Researcher: The target is Drosophila Acylphosphatase-1: MATHNVHSCEFEVFGRVQGVNFRRHALRKAKTLGLRGWCMNSSRGTVKGYIEGRPAEMDVMKEWLRTTGSPLSSIEKVEFSSQRERDRYGYANFHIKPDPHENRPVHEGLGSSSSHHDSN

The starting minibinder is: MTVLDKEDELLVKYAMKYYKTKDPKEQKKIAQEFLSELKKLPITGDDIDDNLNGFKILIEKLKAQ

Predicted starting complex, target first:
């Protein structure tokens, strides 16, 4: 019956959170919680996104983003912003947005990292 | 059992093998086998890159113990 009590926010997770399957674990967690929205790798090394859903499940997801993340992640902090109550859902599911690589060529395109991305 | 769980299992298995080996040639072979196993999974090139990075991170963590 509480069809208009959807909570939403944006988030940004700082730390070692790219290249550790963070987005895919976030997707699985969000789907398990029935949350909707999206996440993506940012160009500044963070994972950012948007979540919406029922208050209790939103709280669980926020705690997971703050304290847990993916197994190999190391979360330094998370920022939540644009926290709102909404009349209805804006998304049908939770999905991973493409990396911003669309604006930069992939050096090799054979699935291997270029030496340009390997910092020693 | 999800594909993501399988990736995590492969990661731990091969990182441990790599860490326990001291021969650079065997280490290279182990890394190549890990990549070969990843390519058998229904995952993207970006997912493969993430797992390769995770492999490096896990080995570094094992060395720091």

Modeller: All structures and all gains or losses in binding are computed predictions, unconfirmed by measurement.

Researcher: What does L4T do? In the binder's first helix, L4 rests against target N21, R24 and H25.

Modeller: The predicted effect is negative, and no reliable binding arrangement emerges. Threonine is probably too short and polar to cover that patch.

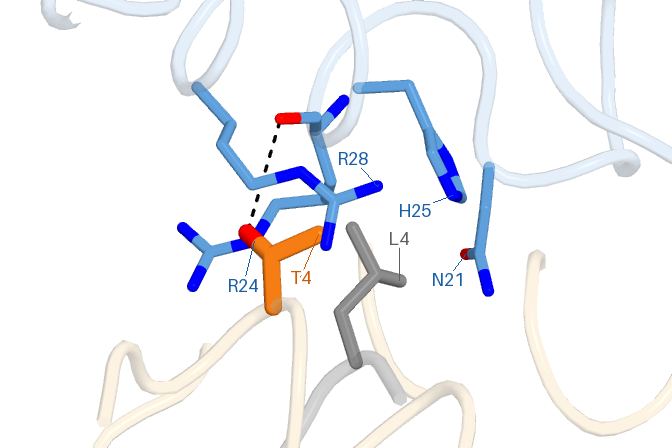
L4T, with the old side chain gray, the new one orange, and target N21, R24, H25 and R28 blue. Throughout, dashed lines are the polar contacts of just the one model drawn; the discussion ignores those that don't recur across predictions.

Researcher: On the same helix, D8 hydrogen-bonds to target H25. What about D8E?

Modeller: This has a large positive predicted effect, and the variant becomes the parent sequence. E8 bonds to the same histidine, so the contacts alone don't explain the gain. The extra methylene may allow a more comfortable geometry.

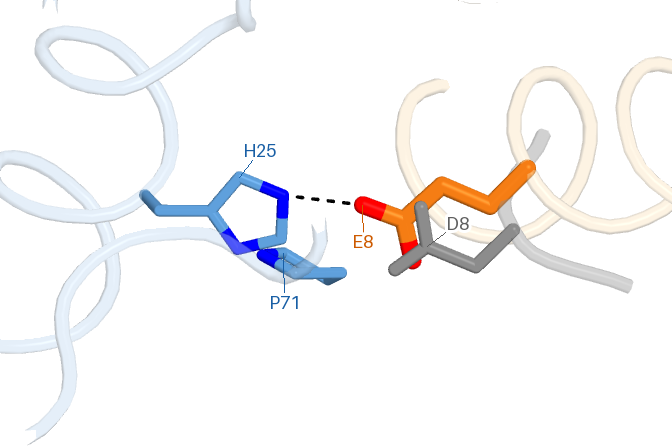
D8E beside target H25 and P71.

Researcher: And I57L, where the binder's third helix leans on target R16?

Modeller: The predicted effect is negative, so I57 stays. Leucine also lies against R16, leaving no clear explanation, though its different branching may fit less well.

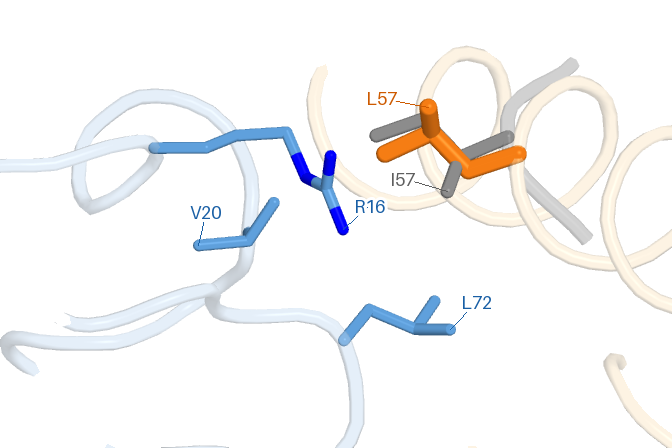
I57L with target R16, V20 and L72.

Researcher: Back at the leucine touching target N21, R24 and H25, how does L4M fare?

Modeller: It comes out negative in the prediction. The binder shifts, M4 trades target N21 for R28, and binder D50 gains a hydrogen bond to the N21 backbone. Flexible methionine may fill this site less snugly than leucine.

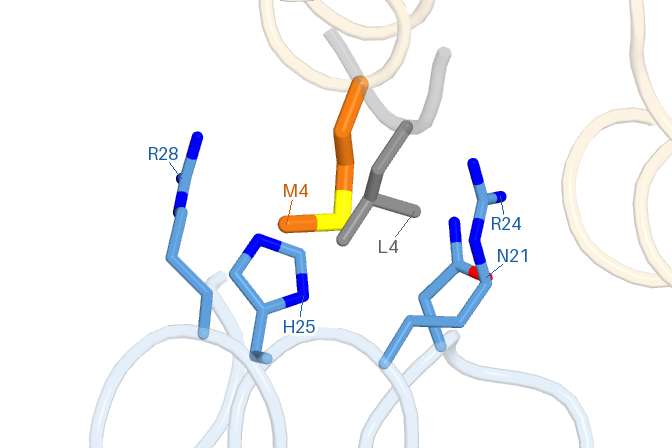
L4M among target N21, R24, H25 and R28.

Researcher: N53, in the third helix, hydrogen-bonds to the backbone of target G19. What happens with N53D?

Modeller: The predicted effect is strongly negative, with no dependable placement of the binder. Asparagine's amide can donate a hydrogen bond and aspartate cannot, which may be what this target loop requires.

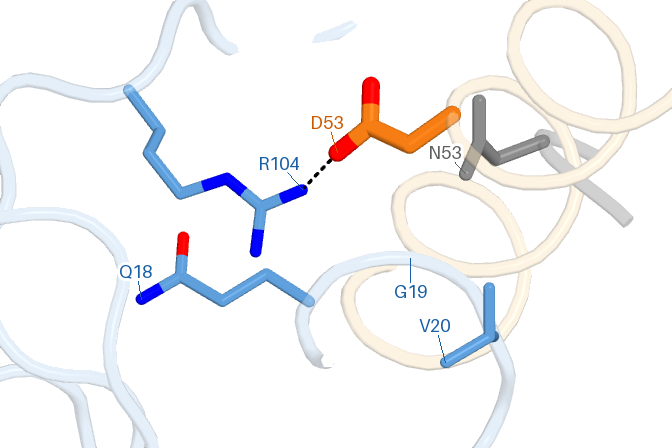
N53D near target Q18, G19, V20 and R104.

Researcher: Take I43M, D46N and G54A together. Loop residue I43 grazes target R24. In the third helix, D46 sits near the like-charged target E102, and G54 brushes target G19 and L72.

Modeller: Their combined predicted effect is strongly negative. M43 still grazes R24, N46 skims target R23, and A54 forms a backbone hydrogen bond with G19. The binder moves, bringing its L4 onto target R28 and its D50 and N51 to target N21. These added contacts don't explain the loss, and no single substitution can be blamed.

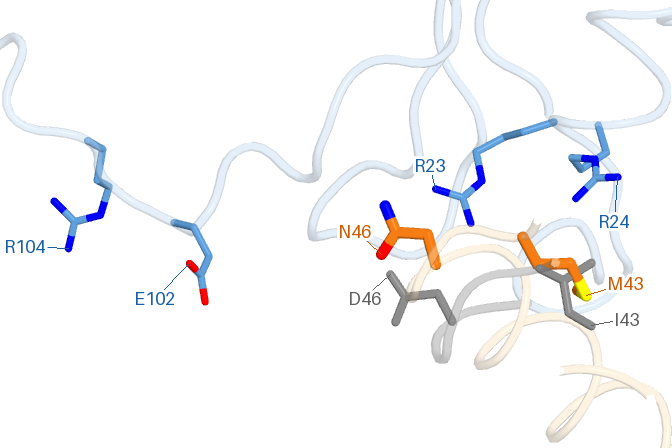
D46N and I43M with target R23, R24, E102 and R104.

Researcher: What about D5S, D46Y and D50H? First-helix D5 forms a salt bridge with target R28, D46 is near target E102, and third-helix D50 lies against target G19.

Modeller: The prediction is sharply negative and yields no trustworthy complex. Losing the R28 bridge or crowding the G19 loop could each contribute, but the substitutions cannot be separated here.

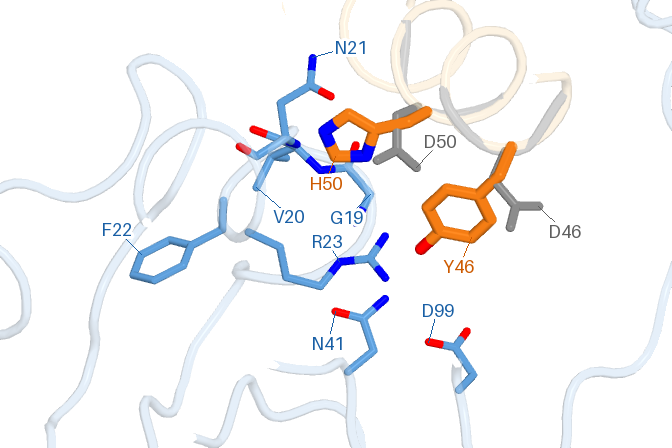
D50H and D46Y overlaid on the parent's pose, with target G19, N21, R23 and D99.

Researcher: Next are E7L, K39Q and D46R. First-helix E7 pairs with target R24, second-helix K39 has no lasting target contact, and D46 neighbours target E102.

Modeller: A large negative effect is predicted, and the binder finds no convincing position. Leucine cannot keep the R24 salt bridge, and a new arginine may be repelled by the target's own, though neither cause is isolated.

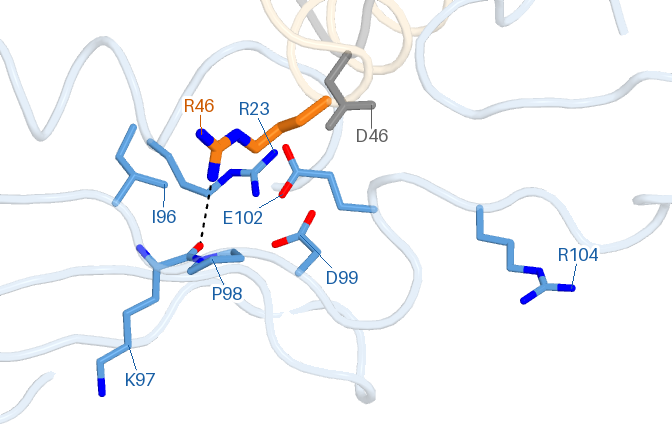
D46R with target R23, D99, E102 and R104.

Researcher: Does L35N matter? This second-helix leucine makes no sustained contact with the target.

Modeller: The predicted effect is neutral, and L35 is retained. The binder shifts, but asparagine makes no lasting contact either, consistent with a position outside the interface.

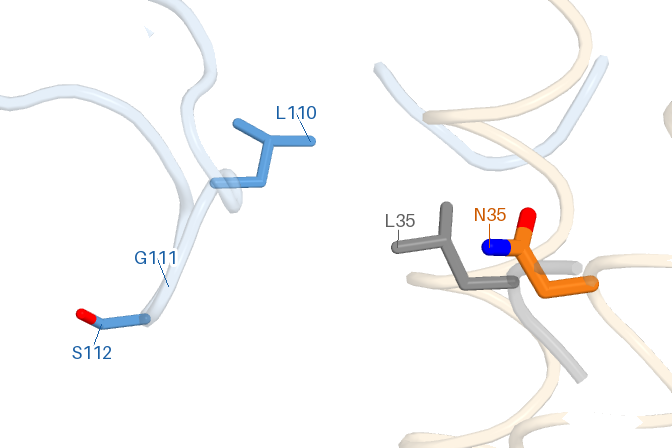
L35N with target L110, G111 and S112.

Researcher: How about E8Q, D46E and D47W? E8 bonds to target H25, D46 is near target E102, and third-helix D47 both touches target R24 and forms a salt bridge with it.

Modeller: The predicted effect is positive, and all three enter the parent sequence. Q8 now rests on target P71. E46 forms a salt bridge with target R23, although the like-charged D99 is close. W47 gives up a salt bridge but lies across target R23, R24 and I96. As the binder resettles, its L11 and I57 reach target L72, and its D50 bonds to the target N21 backbone. An indole ring suits arginine side chains and a nonpolar neighbour, which may help, but the credit belongs to the set.

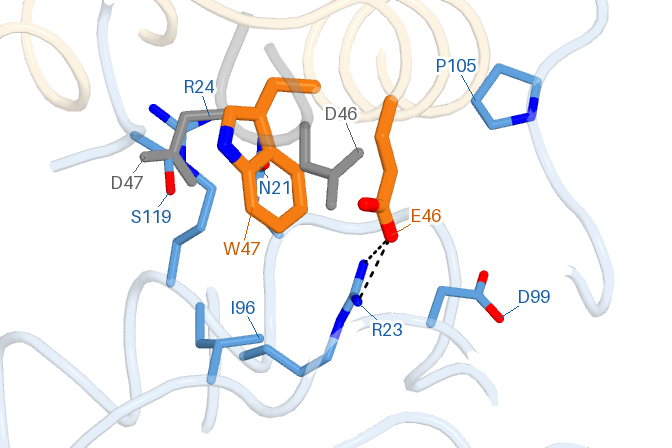
D47W and D46E with target R23, R24, I96 and D99.

Researcher: In the third helix, D49 only skims target P105, V106 and H107. What does D49S change?

Modeller: Essentially nothing in predicted binding, so D49 stays. Serine has no persistent partner, suggesting those glancing contacts contribute little.

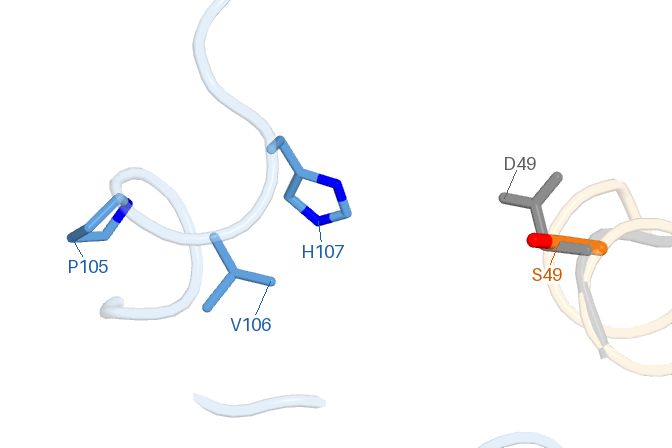
D49S near target P105, V106 and H107.

Researcher: What does N53D do in this parent sequence, where N53 still bonds to the target G19 backbone?

Modeller: Again the predicted effect is strongly negative, without a credible bound structure. The same result in both backgrounds supports a need for a neutral hydrogen-bond donor here.

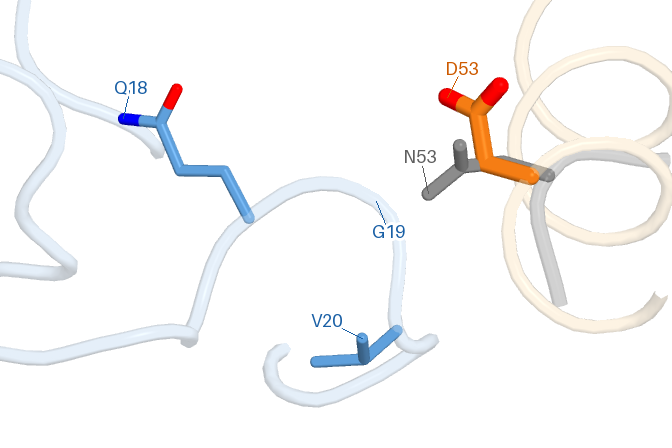
N53D beside target Q18, G19 and V20.

Researcher: And D5W, replacing the aspartate that pairs with target R28?

Modeller: It has a large negative predicted effect, and the binder cannot be placed reliably. The R28 salt bridge is probably important, although tryptophan's bulk could also interfere.

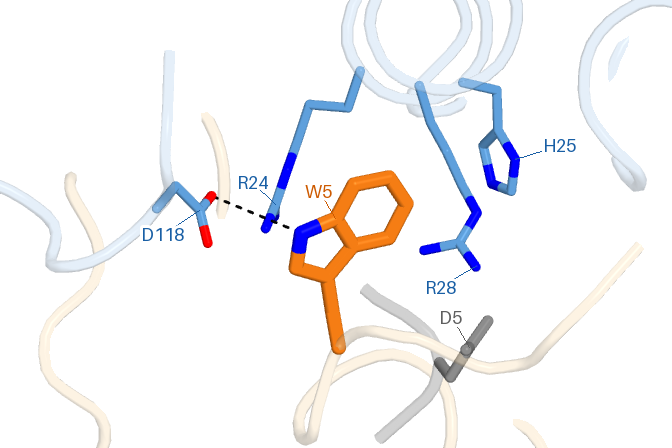
D5W with target R24, H25, R28 and D118.

Researcher: D50 now touches target G19, bonds to the N21 backbone and forms a salt bridge with R23. What follows from D50Y?

Modeller: The prediction is heavily negative, with no well-defined complex. Tyrosine removes the charge, and its ring is probably too large for the space against this loop.

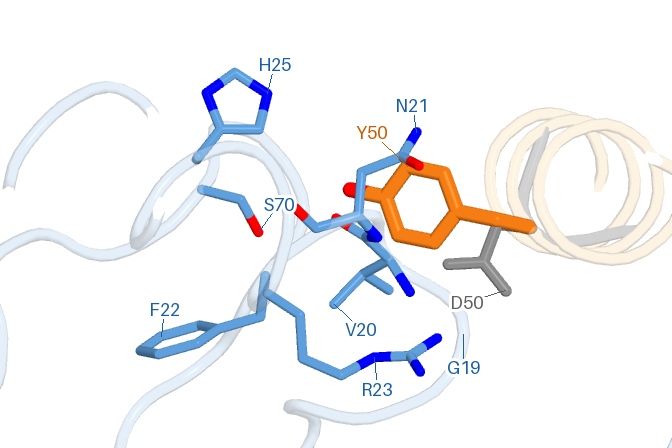
D50Y overlaid on the parent's pose, with target G19, V20, N21 and R23.

Researcher: What about G54M, at the glycine that lightly brushes target G19 and L72?

Modeller: Here the predicted effect is positive, and M54 joins the parent sequence. It nestles against target V20, N21 and L72. The binder shifts so that its K61 meets L72, while its L11 and I57 leave that residue and D50 loses its bond to N21. Methionine seems to fill a largely nonpolar gap, outweighing those losses.

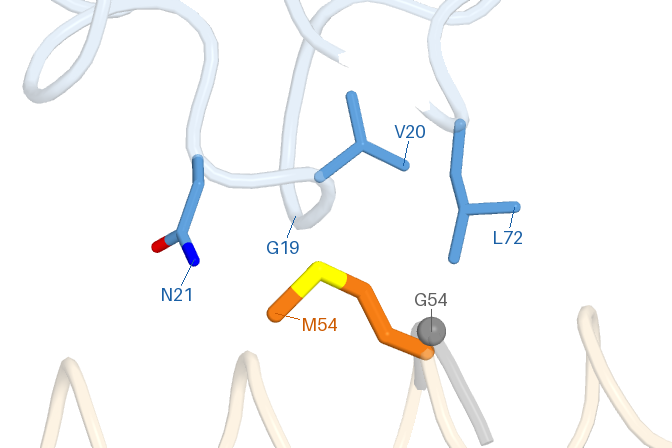
G54M among target G19, V20, N21 and L72.

Researcher: D50 still touches target G19 and pairs with R23. How does D50T compare?

Modeller: It is about neutral in the prediction, so D50 remains. Threonine loses the salt bridge but sits against target G19, V20 and N21. That packing may compensate, suggesting compact size matters more here than charge.

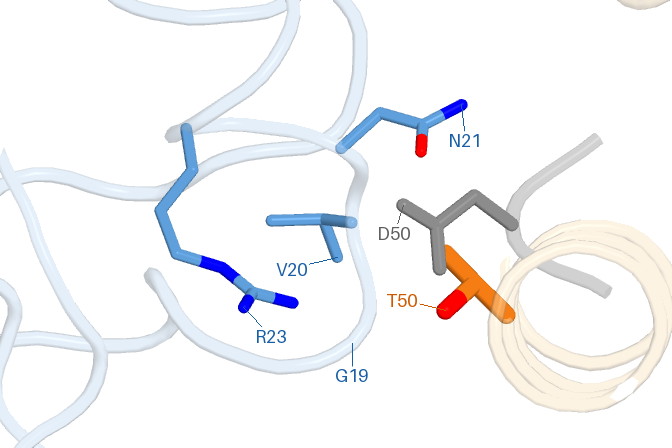
D50T with target G19, V20, N21 and R23.

Researcher: And M54H, where methionine contacts target V20, N21 and L72?

Modeller: The predicted effect is strongly negative, leaving the binder's position uncertain. A rigid, polar imidazole probably cannot follow the surface that a flexible, nonpolar chain fits.

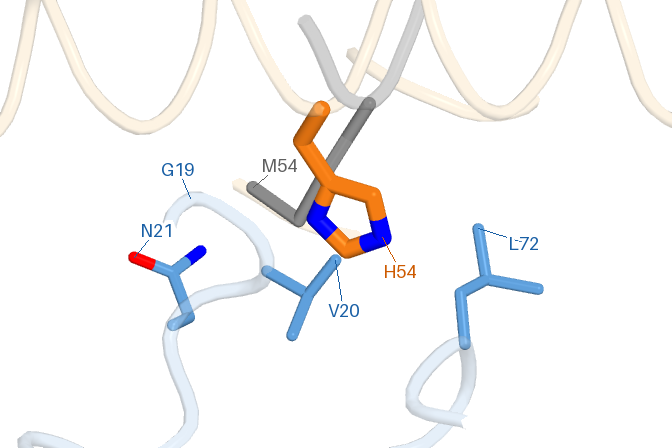
M54H beside target G19, V20, N21 and L72.

Researcher: Consider L4D, D5E and I57K. L4 now covers target R24, H25 and R28, D5 pairs with R28, and I57 leans on target R16.

Modeller: Together they give a large negative predicted effect and no reliable complex. Aspartate may sacrifice leucine's packing, and lysine would put positive charge beside R16. The contribution of each, including the conservative D5E, is unknown.

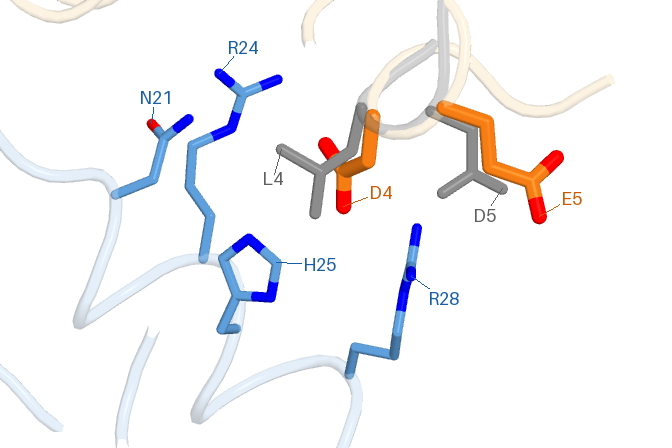
L4D and D5E overlaid on the parent's pose, with target N21, R24, H25 and R28.

Researcher: What of E7K, L58K and K61Y? E7 pairs with target R24. In the third helix, L58 and K61 both touch target L72, with K61 also near the like-charged R16.

Modeller: This variant is strongly negative in the prediction, with no convincing bound arrangement. Reversing the charge opposite R24 and putting lysine against nonpolar L72 are both plausible causes, but the result doesn't distinguish among the substitutions.

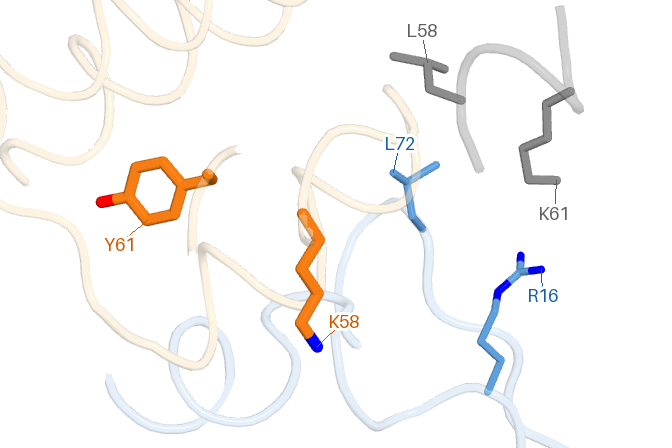
K61Y and L58K overlaid on the parent's pose, with target R16 and L72.

Researcher: Which design is best overall?

Modeller: The one carrying D8Q, D46E, D47W and G54M relative to the start, with position 8 passing through glutamate on the way. Its predicted binding is far better than the starting design's, and its interface is modelled with confidence.

Its sequence is: MTVLDKEQELLVKYAMKYYKTKDPKEQKKIAQEFLSELKKLPITGEWIDDNLNMFKILIEKLKAQ

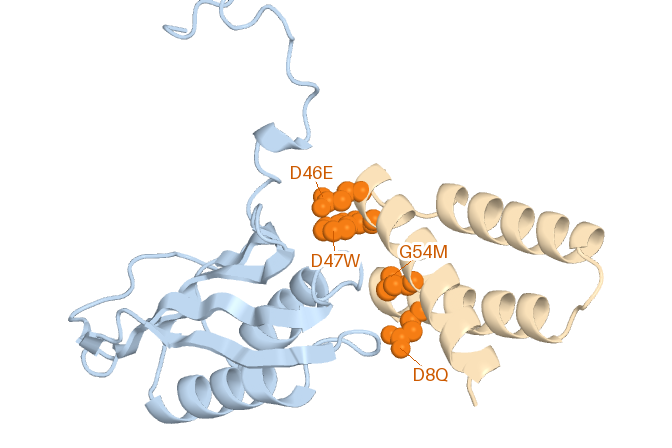
The final complex, with the target pale blue, the binder pale orange, and side chains that differ from the start as orange spheres.

Researcher: So what does this target want from a binder?

Modeller: Against the target's arginine-rich helix, the predictions favor acidic side chains around nonpolar packing. Binder D5, E7 and E46 pair with target R28, R24 and R23 respectively, and binder T2 hydrogen-bonds to R28. Leucine is preferred at position 4 over threonine or methionine, while W47 covers target R23, R24 and I96, though its benefit appears only alongside Q8 and E46.

Against the target's loops, they favor a compact aspartate or threonine at binder position 50, asparagine at 53 for the G19 backbone, and flexible, nonpolar methionine at 54. Binder L58 and K61 cover target L72, and isoleucine at 57 suits target R16 better than leucine does.

The clearest things to avoid, according to the predictions, are tryptophan at 5, tyrosine at 50, aspartate at 53 and histidine at 54. Adding positive charge opposite the target's arginines also looks unfavorable, although that evidence comes only from combined substitutions.